Engineer: The target is the putative Se/S carrier protein-like domain-containing protein from [Clostridium] aminophilum: MREKKDYIILTFSTTRSAMRFEAFAAENGIPGRTIPVPREISAGCGIAWRMDVGAYGEYRETIRSGGTAPEKVTAVKM

The starting binder is a nanobody, numbered sequentially along its chain: QVQLQESGGGLVQAGGSLRLSCAASGTNYRIAEMGWYRQAPGKEREFVAAIFDNGITNYADSVKGRFTISRDNAKNTVYLQMNSLKPEDTAVYYCAVEFRTGRGSELLYYWGQGTQVTVSS

A model of the two together, with the target as the first chain:
């Protein structure tokens, strides 16, 4: 049986902030990867970070306190 | 002004149950995410559970299977049903909410004042 999975999508107001987040994530071992912003999500730039829901729960405080906080956090099934 | 009102804390014996509630008021913004954190004495605040406006949930490993988060979007209220409570669950539990703004230009995140949960052996 094929099932969609739950993901957390972080979106950013600018490409520069998305790139800074990617570097921050690499430095802090935050799981995930960059993706094109999904069609159903409105964002300031076309780059988003996708990560598993469980991983987001684990790294949530690090992400929000790290000075590169995303503009919006969206839960999706994909 | 956004206000968060937590309730439902208290003293309970190990193995018992409690149901926490948090009602958000004072805003026209849609609440995208509601959740719970906890802080035990001498420890850092830790994530417990969250629920998004589309029903997707996220739980800390330490509470999976014992706690259930739910929300009533009409009342802007989140609930945490806590079953099979252990002394290790003793903490101040904080409600947190994130708003989805129409502009999407900034992250709006608010904390409650906390409610004490004490689980005795």
């Amino acid at each position: 049986m094929r099932e969609k999975k739950d993901y957390i999508i972080l979106t950013f107001s600018t490409t520069r902030s998305a790139m800074r987040f990617e570097a921050f994530a690499a430095e802090n071992g935050i799981p995930g990867r960059t993706i094109p912003v999904p069609r159903e999500i409105s964002a300031g730039c076309g780059i988003a970070w996708r990560m598993d829901v469980g991983a987001y729960g684990e790294y949530r405080e690090t992400i929000r306190s790290g000075g590169t906080a995303p503009e919006k956090v969206t839960a999706v099934k994909m | 002004q956004v206000q968060l009102q937590e309730s439902g804390g208290g003293l309970v014996q190990a193995g018992g149950s409690l149901r926490l509630s948090c009602a958000a008021s004072g805003t026209n913004y849609r609440i995208a995410e509601m959740g719970w954190y906890r802080q035990a004495p001498g420890k850092e605040r830790e994530f417990v559970a969250a629920i998004f406006d589309n029903g997707i949930t996220n739980y800390a490993d330490s509470v999976k299977g014992r706690f259930t988060i739910s929300r009533d979007n009409a009342k802007n209220t989140v609930y945490l049903q806590m079953n099979s409570l252990k002394p290790e669950d003793t903490a101040v539990y904080y409600c947190a909410v994130e708003f989805r703004t129409g502009r999407g230009s900034e992250l709006l995140y608010y904390w409650g004042q906390g409610t004490q949960v004490t689980v005795s052996s």

Where does it sit?

Analyst: Across the target's helical stretch from V53 to R64 and the strands carrying D6, I8 and E71 to K77. Binder E33 and E98 form salt bridges to the helix's arginines, framework Y37 and F47 lie against that helix, and CDR2 reaches the strands. All structures and outcomes here are computed, and no experiment confirms them.

Engineer: In what direction, if any, would G104K+L107V move predicted binding?

Analyst: Downward. In CDR3, G104 grazes target E71, and L107 grazes target R64, P70 and E71. The variant has no reliable pose. Losing glycine's flexibility or adding a β-branched valine could disturb the loop, but the trial cannot separate them.

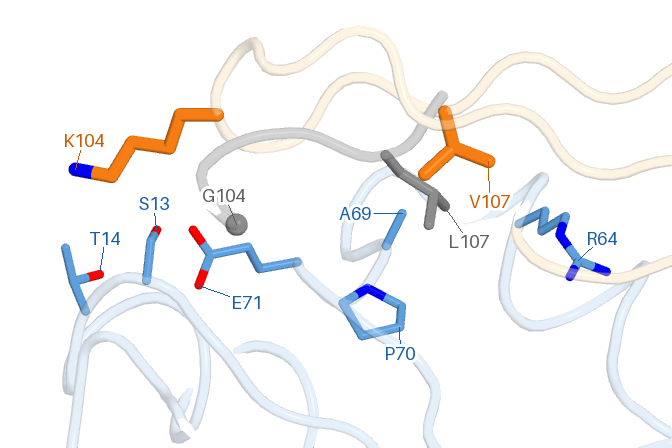
G104K+L107V near target R64, P70 and E71, with old side chains gray, new ones orange and target residues blue. Dashes in these pictures mark polar contacts in a single prediction; the discussion ignores those that don't recur across predictions.

Engineer: Is N58G+Y109L predicted to bind more strongly?

Analyst: Yes, and it becomes the parent, the design that further substitutions build on. In CDR2, glycine gives up N58's packing and backbone hydrogen bond with target V53. In CDR3, leucine packs on target R60 and R64, where tyrosine packed only on R64. Binder E33 loses its R64 salt bridge, but binder Y37, F47 and F52 gain contacts with target G57, G54 and Y56, respectively. Smaller side chains may let the helix settle closer.

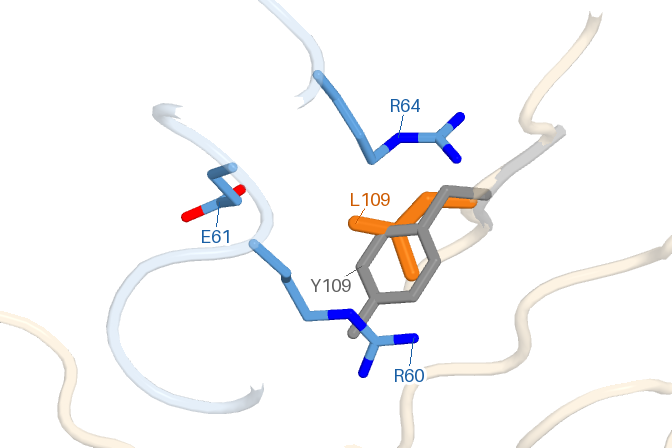
Y109L beside target R60, E61 and R64, with the old binder laid onto the new pose.

Engineer: Is E33P+I56L a weaker or stronger partner?

Analyst: Much weaker, the prediction says, with no dependable pose. Proline in CDR1 cannot keep E33's salt bridge to target R60, and leucine reshapes the CDR2 side chain that packs on target D6, A75 and V76. Either could be responsible.

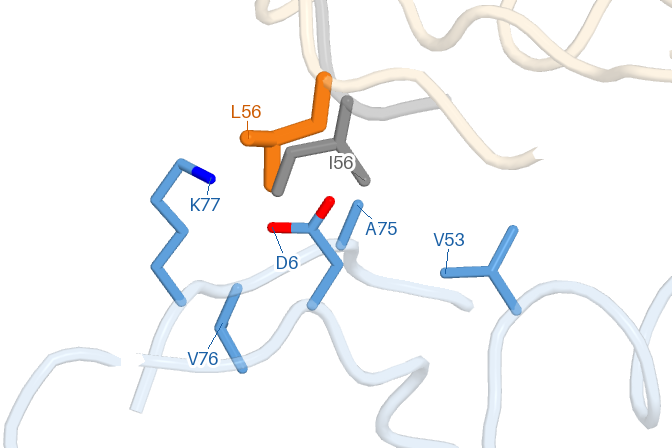
I56L among target D6, V53, A75 and V76.

Engineer: True or false: T57P strengthens predicted binding.

Analyst: False; it gets weaker. Both residues at this CDR2 position only brush target D6 and V53, so contacts don't explain it. Proline may strain the backbone next to binder I56.

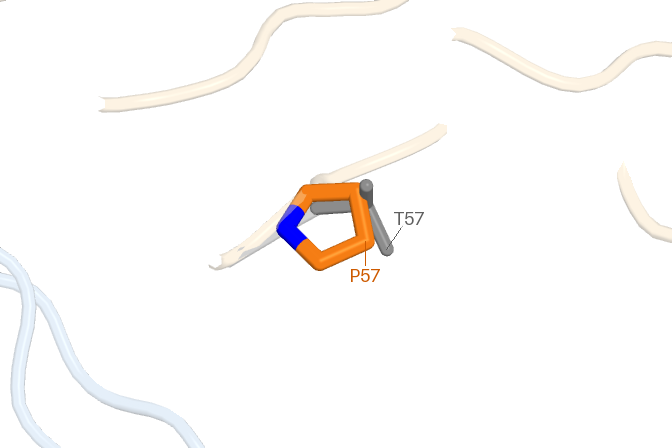
T57P, with no target residue close enough to be drawn.

Engineer: Which way would E33D move binding?

Analyst: Upward in the model, making this the new parent. The shorter aspartate keeps the salt bridge to target R60. Binder F47 gains packing on target E58 and binder F52 on target V53, while binder L107 and L109 lose a backbone hydrogen bond and packing, respectively, with target R64. A shorter reach to the arginine plausibly seats the helix better.

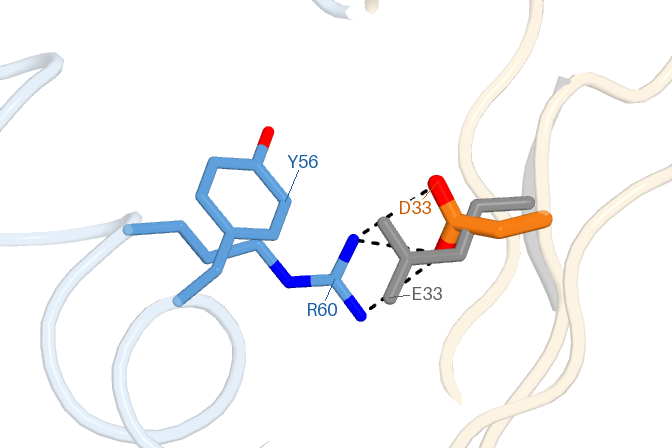
E33D beside target Y56 and R60.

Engineer: Is L109Y predicted to bind more strongly?

Analyst: No, it appears to bind more weakly. Leucine now only skims target R60 and E61, whereas tyrosine hydrogen-bonds to R60 and packs on R60 and R64. However, binder F52 loses its packing on target V53. The ring may gain local contact at the expense of the overall fit.

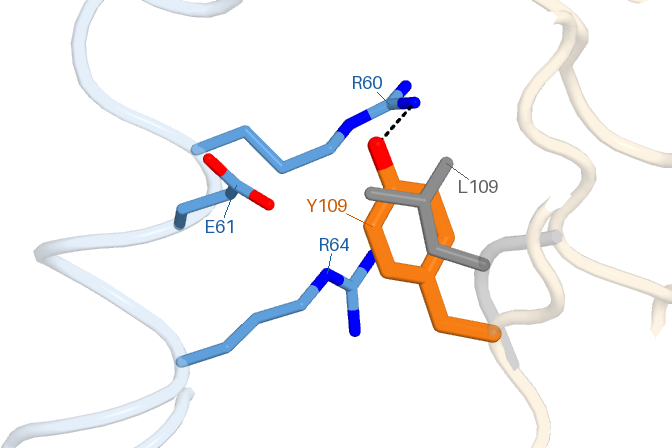
L109Y beside target R60, E61 and R64.

Engineer: Does E98D+S105K make a weaker or stronger partner?

Analyst: Weaker, by prediction. In CDR3, aspartate retains E98's salt bridges to target R60 and R64 but loses its hydrogen bond to target Y56. Lysine hardly meets target E71, on which serine packed, despite their opposite charges. Binder Y37 also loses its hydrogen bond to R60. Glutamate's reach may matter, though it isn't tested alone.

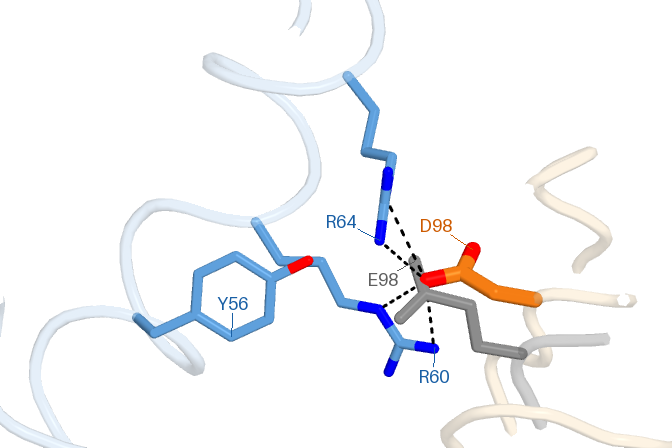
E98D with target Y56, R60 and R64.

Engineer: True or false: I56H+L109Y strengthens binding.

Analyst: False; predicted binding falls sharply, and no credible pose emerges. Binder I56 packs on target D6, V53, A75 and V76, a mostly nonpolar patch that may suit histidine poorly. L109Y alone does less harm, which implicates histidine or the combination.

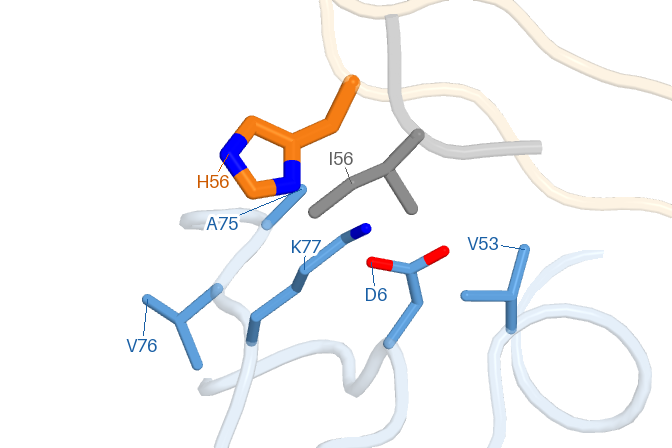
I56H among target D6, V53, A75 and V76.

Engineer: In what direction, if any, would S105D move binding?

Analyst: The prediction stays about level, so the parent stands. Aspartate packs on target E71 as serine does, now with like charges close together. Water around the loop may soften the repulsion.

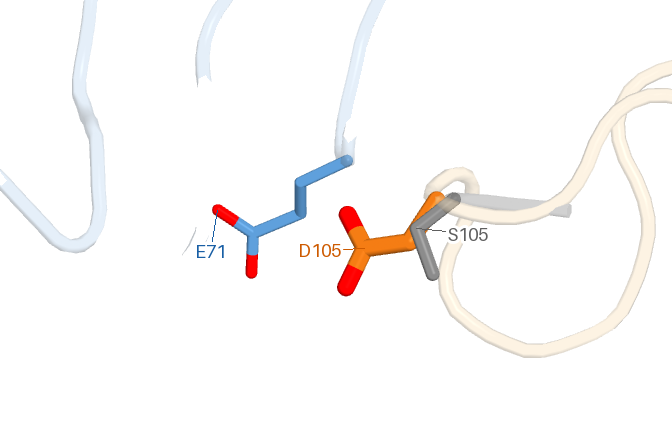
S105D next to target E71.

Engineer: Is T57R predicted to bind more strongly?

Analyst: No, it appears comparable and isn't kept. Like threonine, arginine only brushes target D6 and V53, forming no salt bridge. That fits the idea that proline's problem here lies in the backbone.

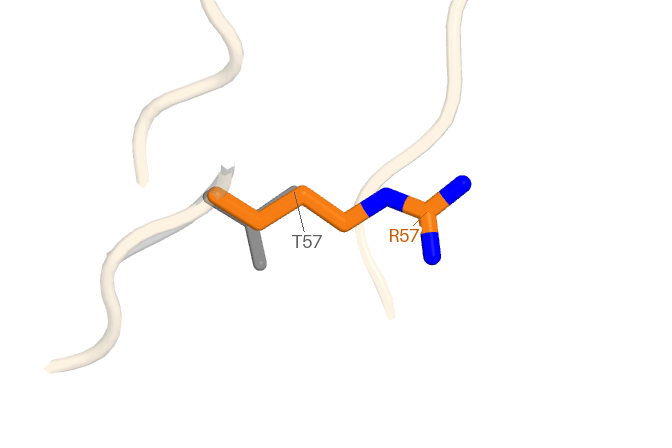
T57R, with no target residue within drawing range.

Engineer: Is N54I+I56Y a weaker or stronger partner?

Analyst: Far weaker, it appears, and the model cannot place it with confidence. Isoleucine's side chain cannot replace binder N54's hydrogen bond to the backbone of target A75. Tyrosine may also crowd the patch that binder I56 covers.

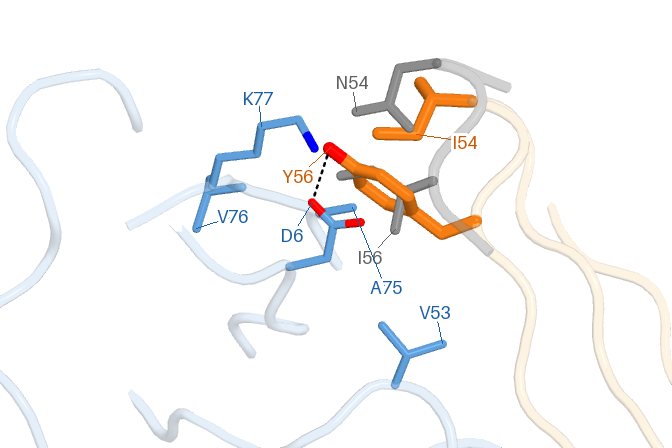
N54I+I56Y near target D6, V53, A75 and V76.

Engineer: True or false: E98M+G102L strengthens binding.

Analyst: False; modelled binding gets much weaker. Methionine merely packs on target R60, forfeiting the salt bridges to R60 and R64 and the hydrogen bond to target Y56. Binder R100 and L107 lose contact with target V73, and binder F52 with V53, although binder Y37 and L109 gain packing on the helix. The lost charge is the likely cause. CDR3 position 102 makes no lasting contact either way, but leucine there could alter the loop.

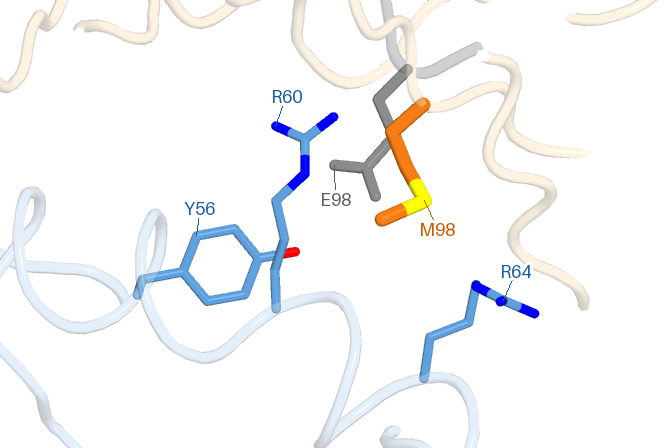
E98M with target Y56, R60 and R64.

Engineer: Where would L107M move binding?

Analyst: Essentially nowhere, in the prediction, so leucine stays. It packs on target R64 and V73, while methionine touches them only lightly. That packing seems to contribute little.

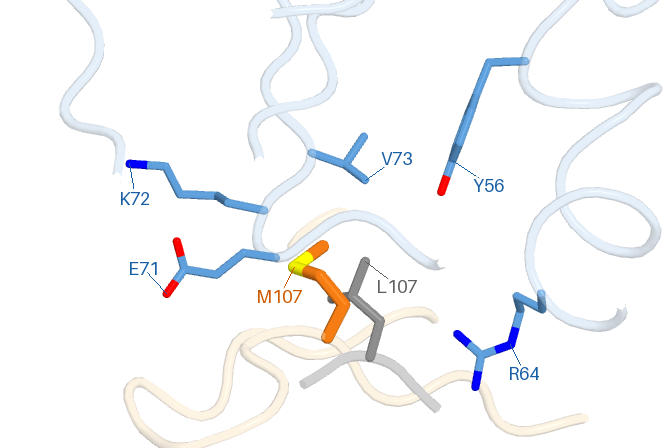
L107M near target R64, E71 and V73.

Engineer: Is D33S+S105G predicted to bind more strongly?

Analyst: No, about equally, and the parent remains. Serine 33 trades the salt bridge to target R60 for a hydrogen bond, and glycine 105 loosens contact with target E71. Binder Y37 gains packing on R60, and binder L107 a backbone hydrogen bond to target R64. These may compensate, so a short polar residue at 33 may suffice.

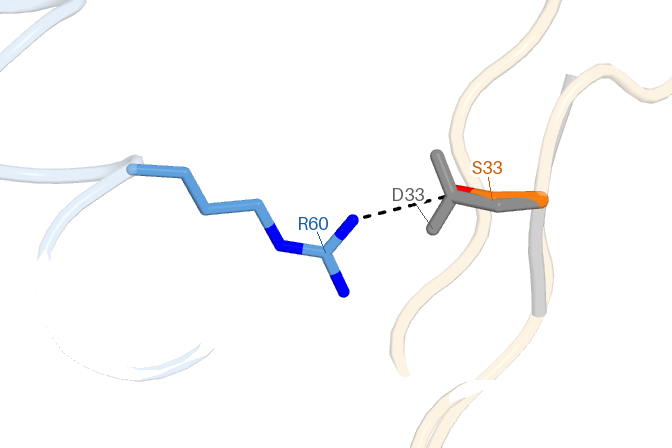
D33S beside target R60.

Engineer: Does I56H+L107F give a weaker or stronger partner?

Analyst: A far weaker one is predicted, without a trustworthy pose. Histidine again replaces the isoleucine covering target V53, A75 and V76, while phenylalanine adds bulk where leucine meets target R64 and V73. Suspicion of I56H grows, though it never appears alone.

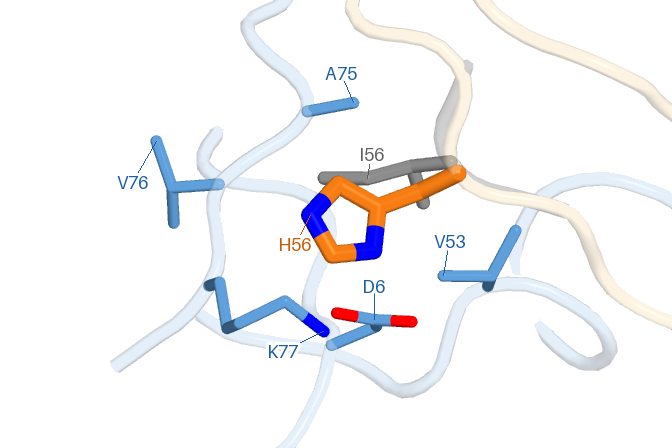
I56H near target D6, V53, A75 and V76, with the variant laid onto the earlier design's pose.

Engineer: True or false: F52V+N54A strengthens binding.

Analyst: False; expected binding drops steeply, and the pose becomes uncertain. Binder F52 spans helix and strands, packing on target I8, V53, Y56 and A75. Valine is probably too small for that, and alanine removes the side chain that hydrogen-bonds to A75's backbone.

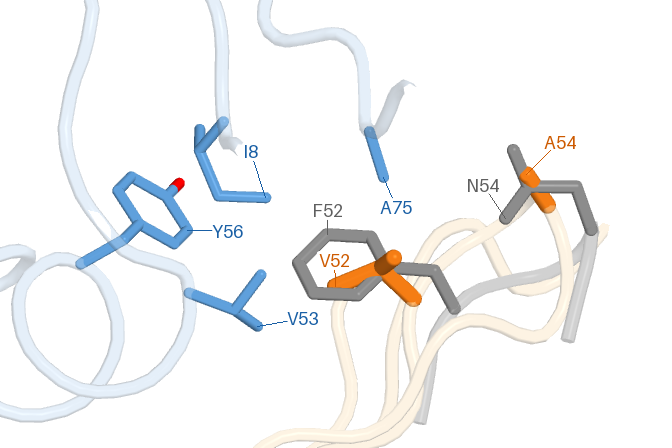
F52V+N54A near target I8, V53, Y56 and A75, with the variant laid onto the earlier design's pose.

Engineer: In what direction, if any, would A32I+F99V move binding?

Analyst: Strongly upward in the prediction, and this becomes the parent. Neither old residue holds a steady target contact. Now I32 in CDR1 grazes target V73, while V99 in CDR3 still makes none. Binder E98 gains packing on target Y56, and binder R100 exchanges a hydrogen bond to V73's backbone for packing on like-charged target K72. These contacts hardly explain so large a gain; the pair may reshape how the loops support each other.

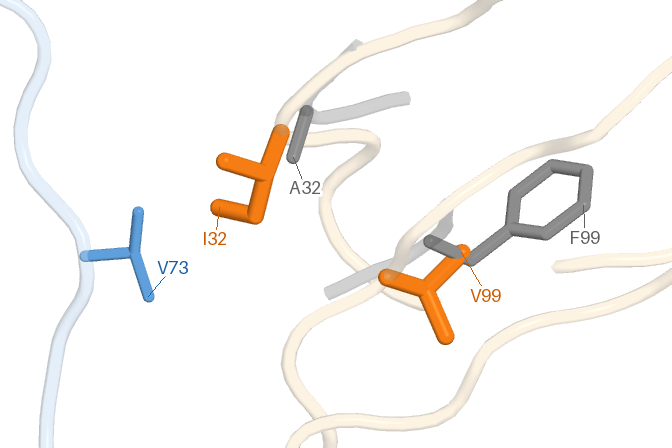
A32I+F99V with target V73.

Engineer: Is F52W+L107S predicted to bind more strongly?

Analyst: No, more weakly. Tryptophan keeps phenylalanine's packing on target I8, V53, Y56 and A75, and serine hydrogen-bonds to target R64, which leucine only grazes. Yet binder E98 loses its hydrogen bond and packing with Y56, and binder R100 no longer brings its charge near target K72. The larger ring may disturb Y56, though serine could also shift CDR3.

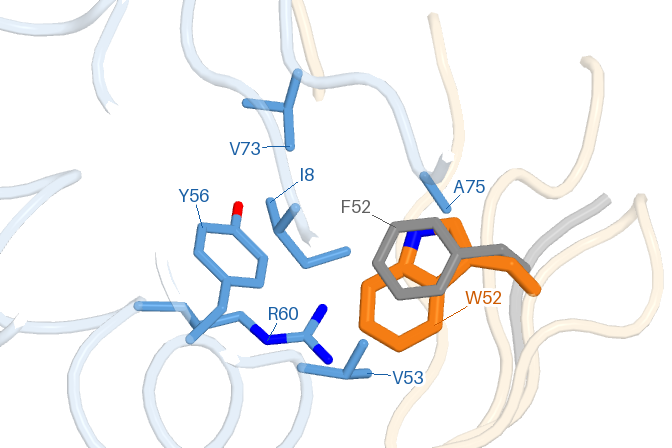
F52W among target I8, V53, Y56 and A75.

Engineer: Is F52T+L107W a weaker or stronger partner?

Analyst: Much weaker, it appears, with no convincing pose. Threonine removes the ring that packs on target I8, V53, Y56 and A75, and tryptophan adds bulk where leucine skims target R64, P70 and V73. Both are plausible causes.

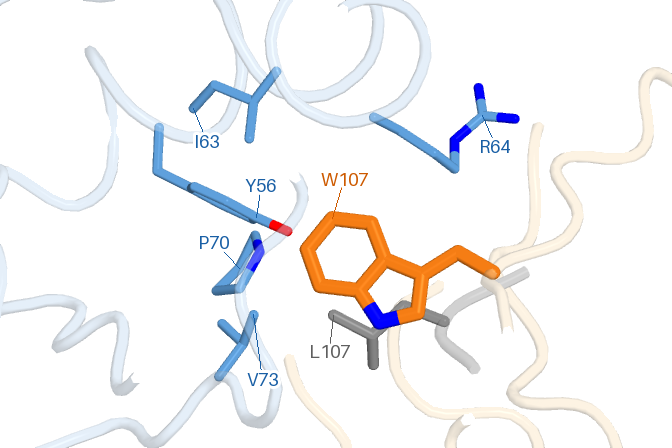
L107W near target R64, P70 and V73.

Engineer: Which design comes out best overall?

Analyst: The one carrying A32I+E33D+N58G+F99V+Y109L, predicted to bind far better than the start and with a confident pose: QVQLQESGGGLVQAGGSLRLSCAASGTNYRIIDMGWYRQAPGKEREFVAAIFDNGITGYADSVKGRFTISRDNAKNTVYLQMNSLKPEDTAVYYCAVEVRTGRGSELLLYWGQGTQVTVSS

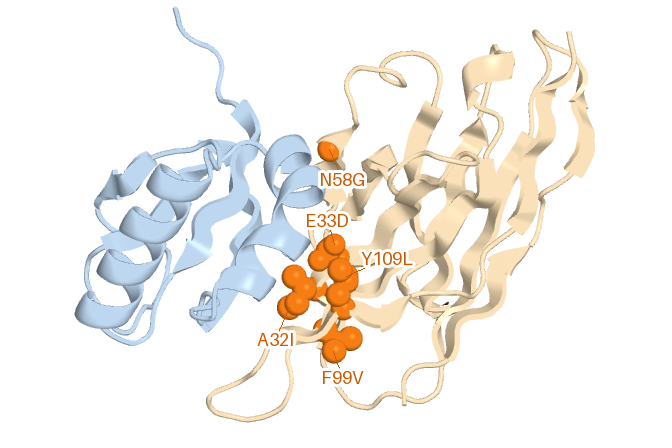
The final complex, with the target pale blue, the binder pale orange and side chains that differ from the start as orange spheres.

Engineer: What does this target want from a binder?

Analyst: The predictions favor acidic and polar partners for the helix's arginines. Binder E98 reaches target R60, R64 and Y56, while a short residue at 33, aspartate or possibly serine, engages R60. The framework helps too: binder Y37 hydrogen-bonds to target G57 and R60, F47 packs along the helix, and R45 and W111 meet target E61.

Toward the strands, they favor keeping binder F52 on the hydrophobic patch, N54 for target A75's backbone, and I56 against target D6, A75 and V76. Those positions only ever change alongside another, so their individual importance is inferred. Leucine is preferred to tyrosine at 109, glycine at 58 arrives with that leucine, and I32 with V99 is favored as a pair. Binder positions 57, 105 and 107 tolerate some change without predicted gain.

The predictions argue against proline at 57, and against variants that shrink F52, replace N54 or I56, or shorten or neutralize E98. Extra local contacts alone are no assurance of better predicted binding.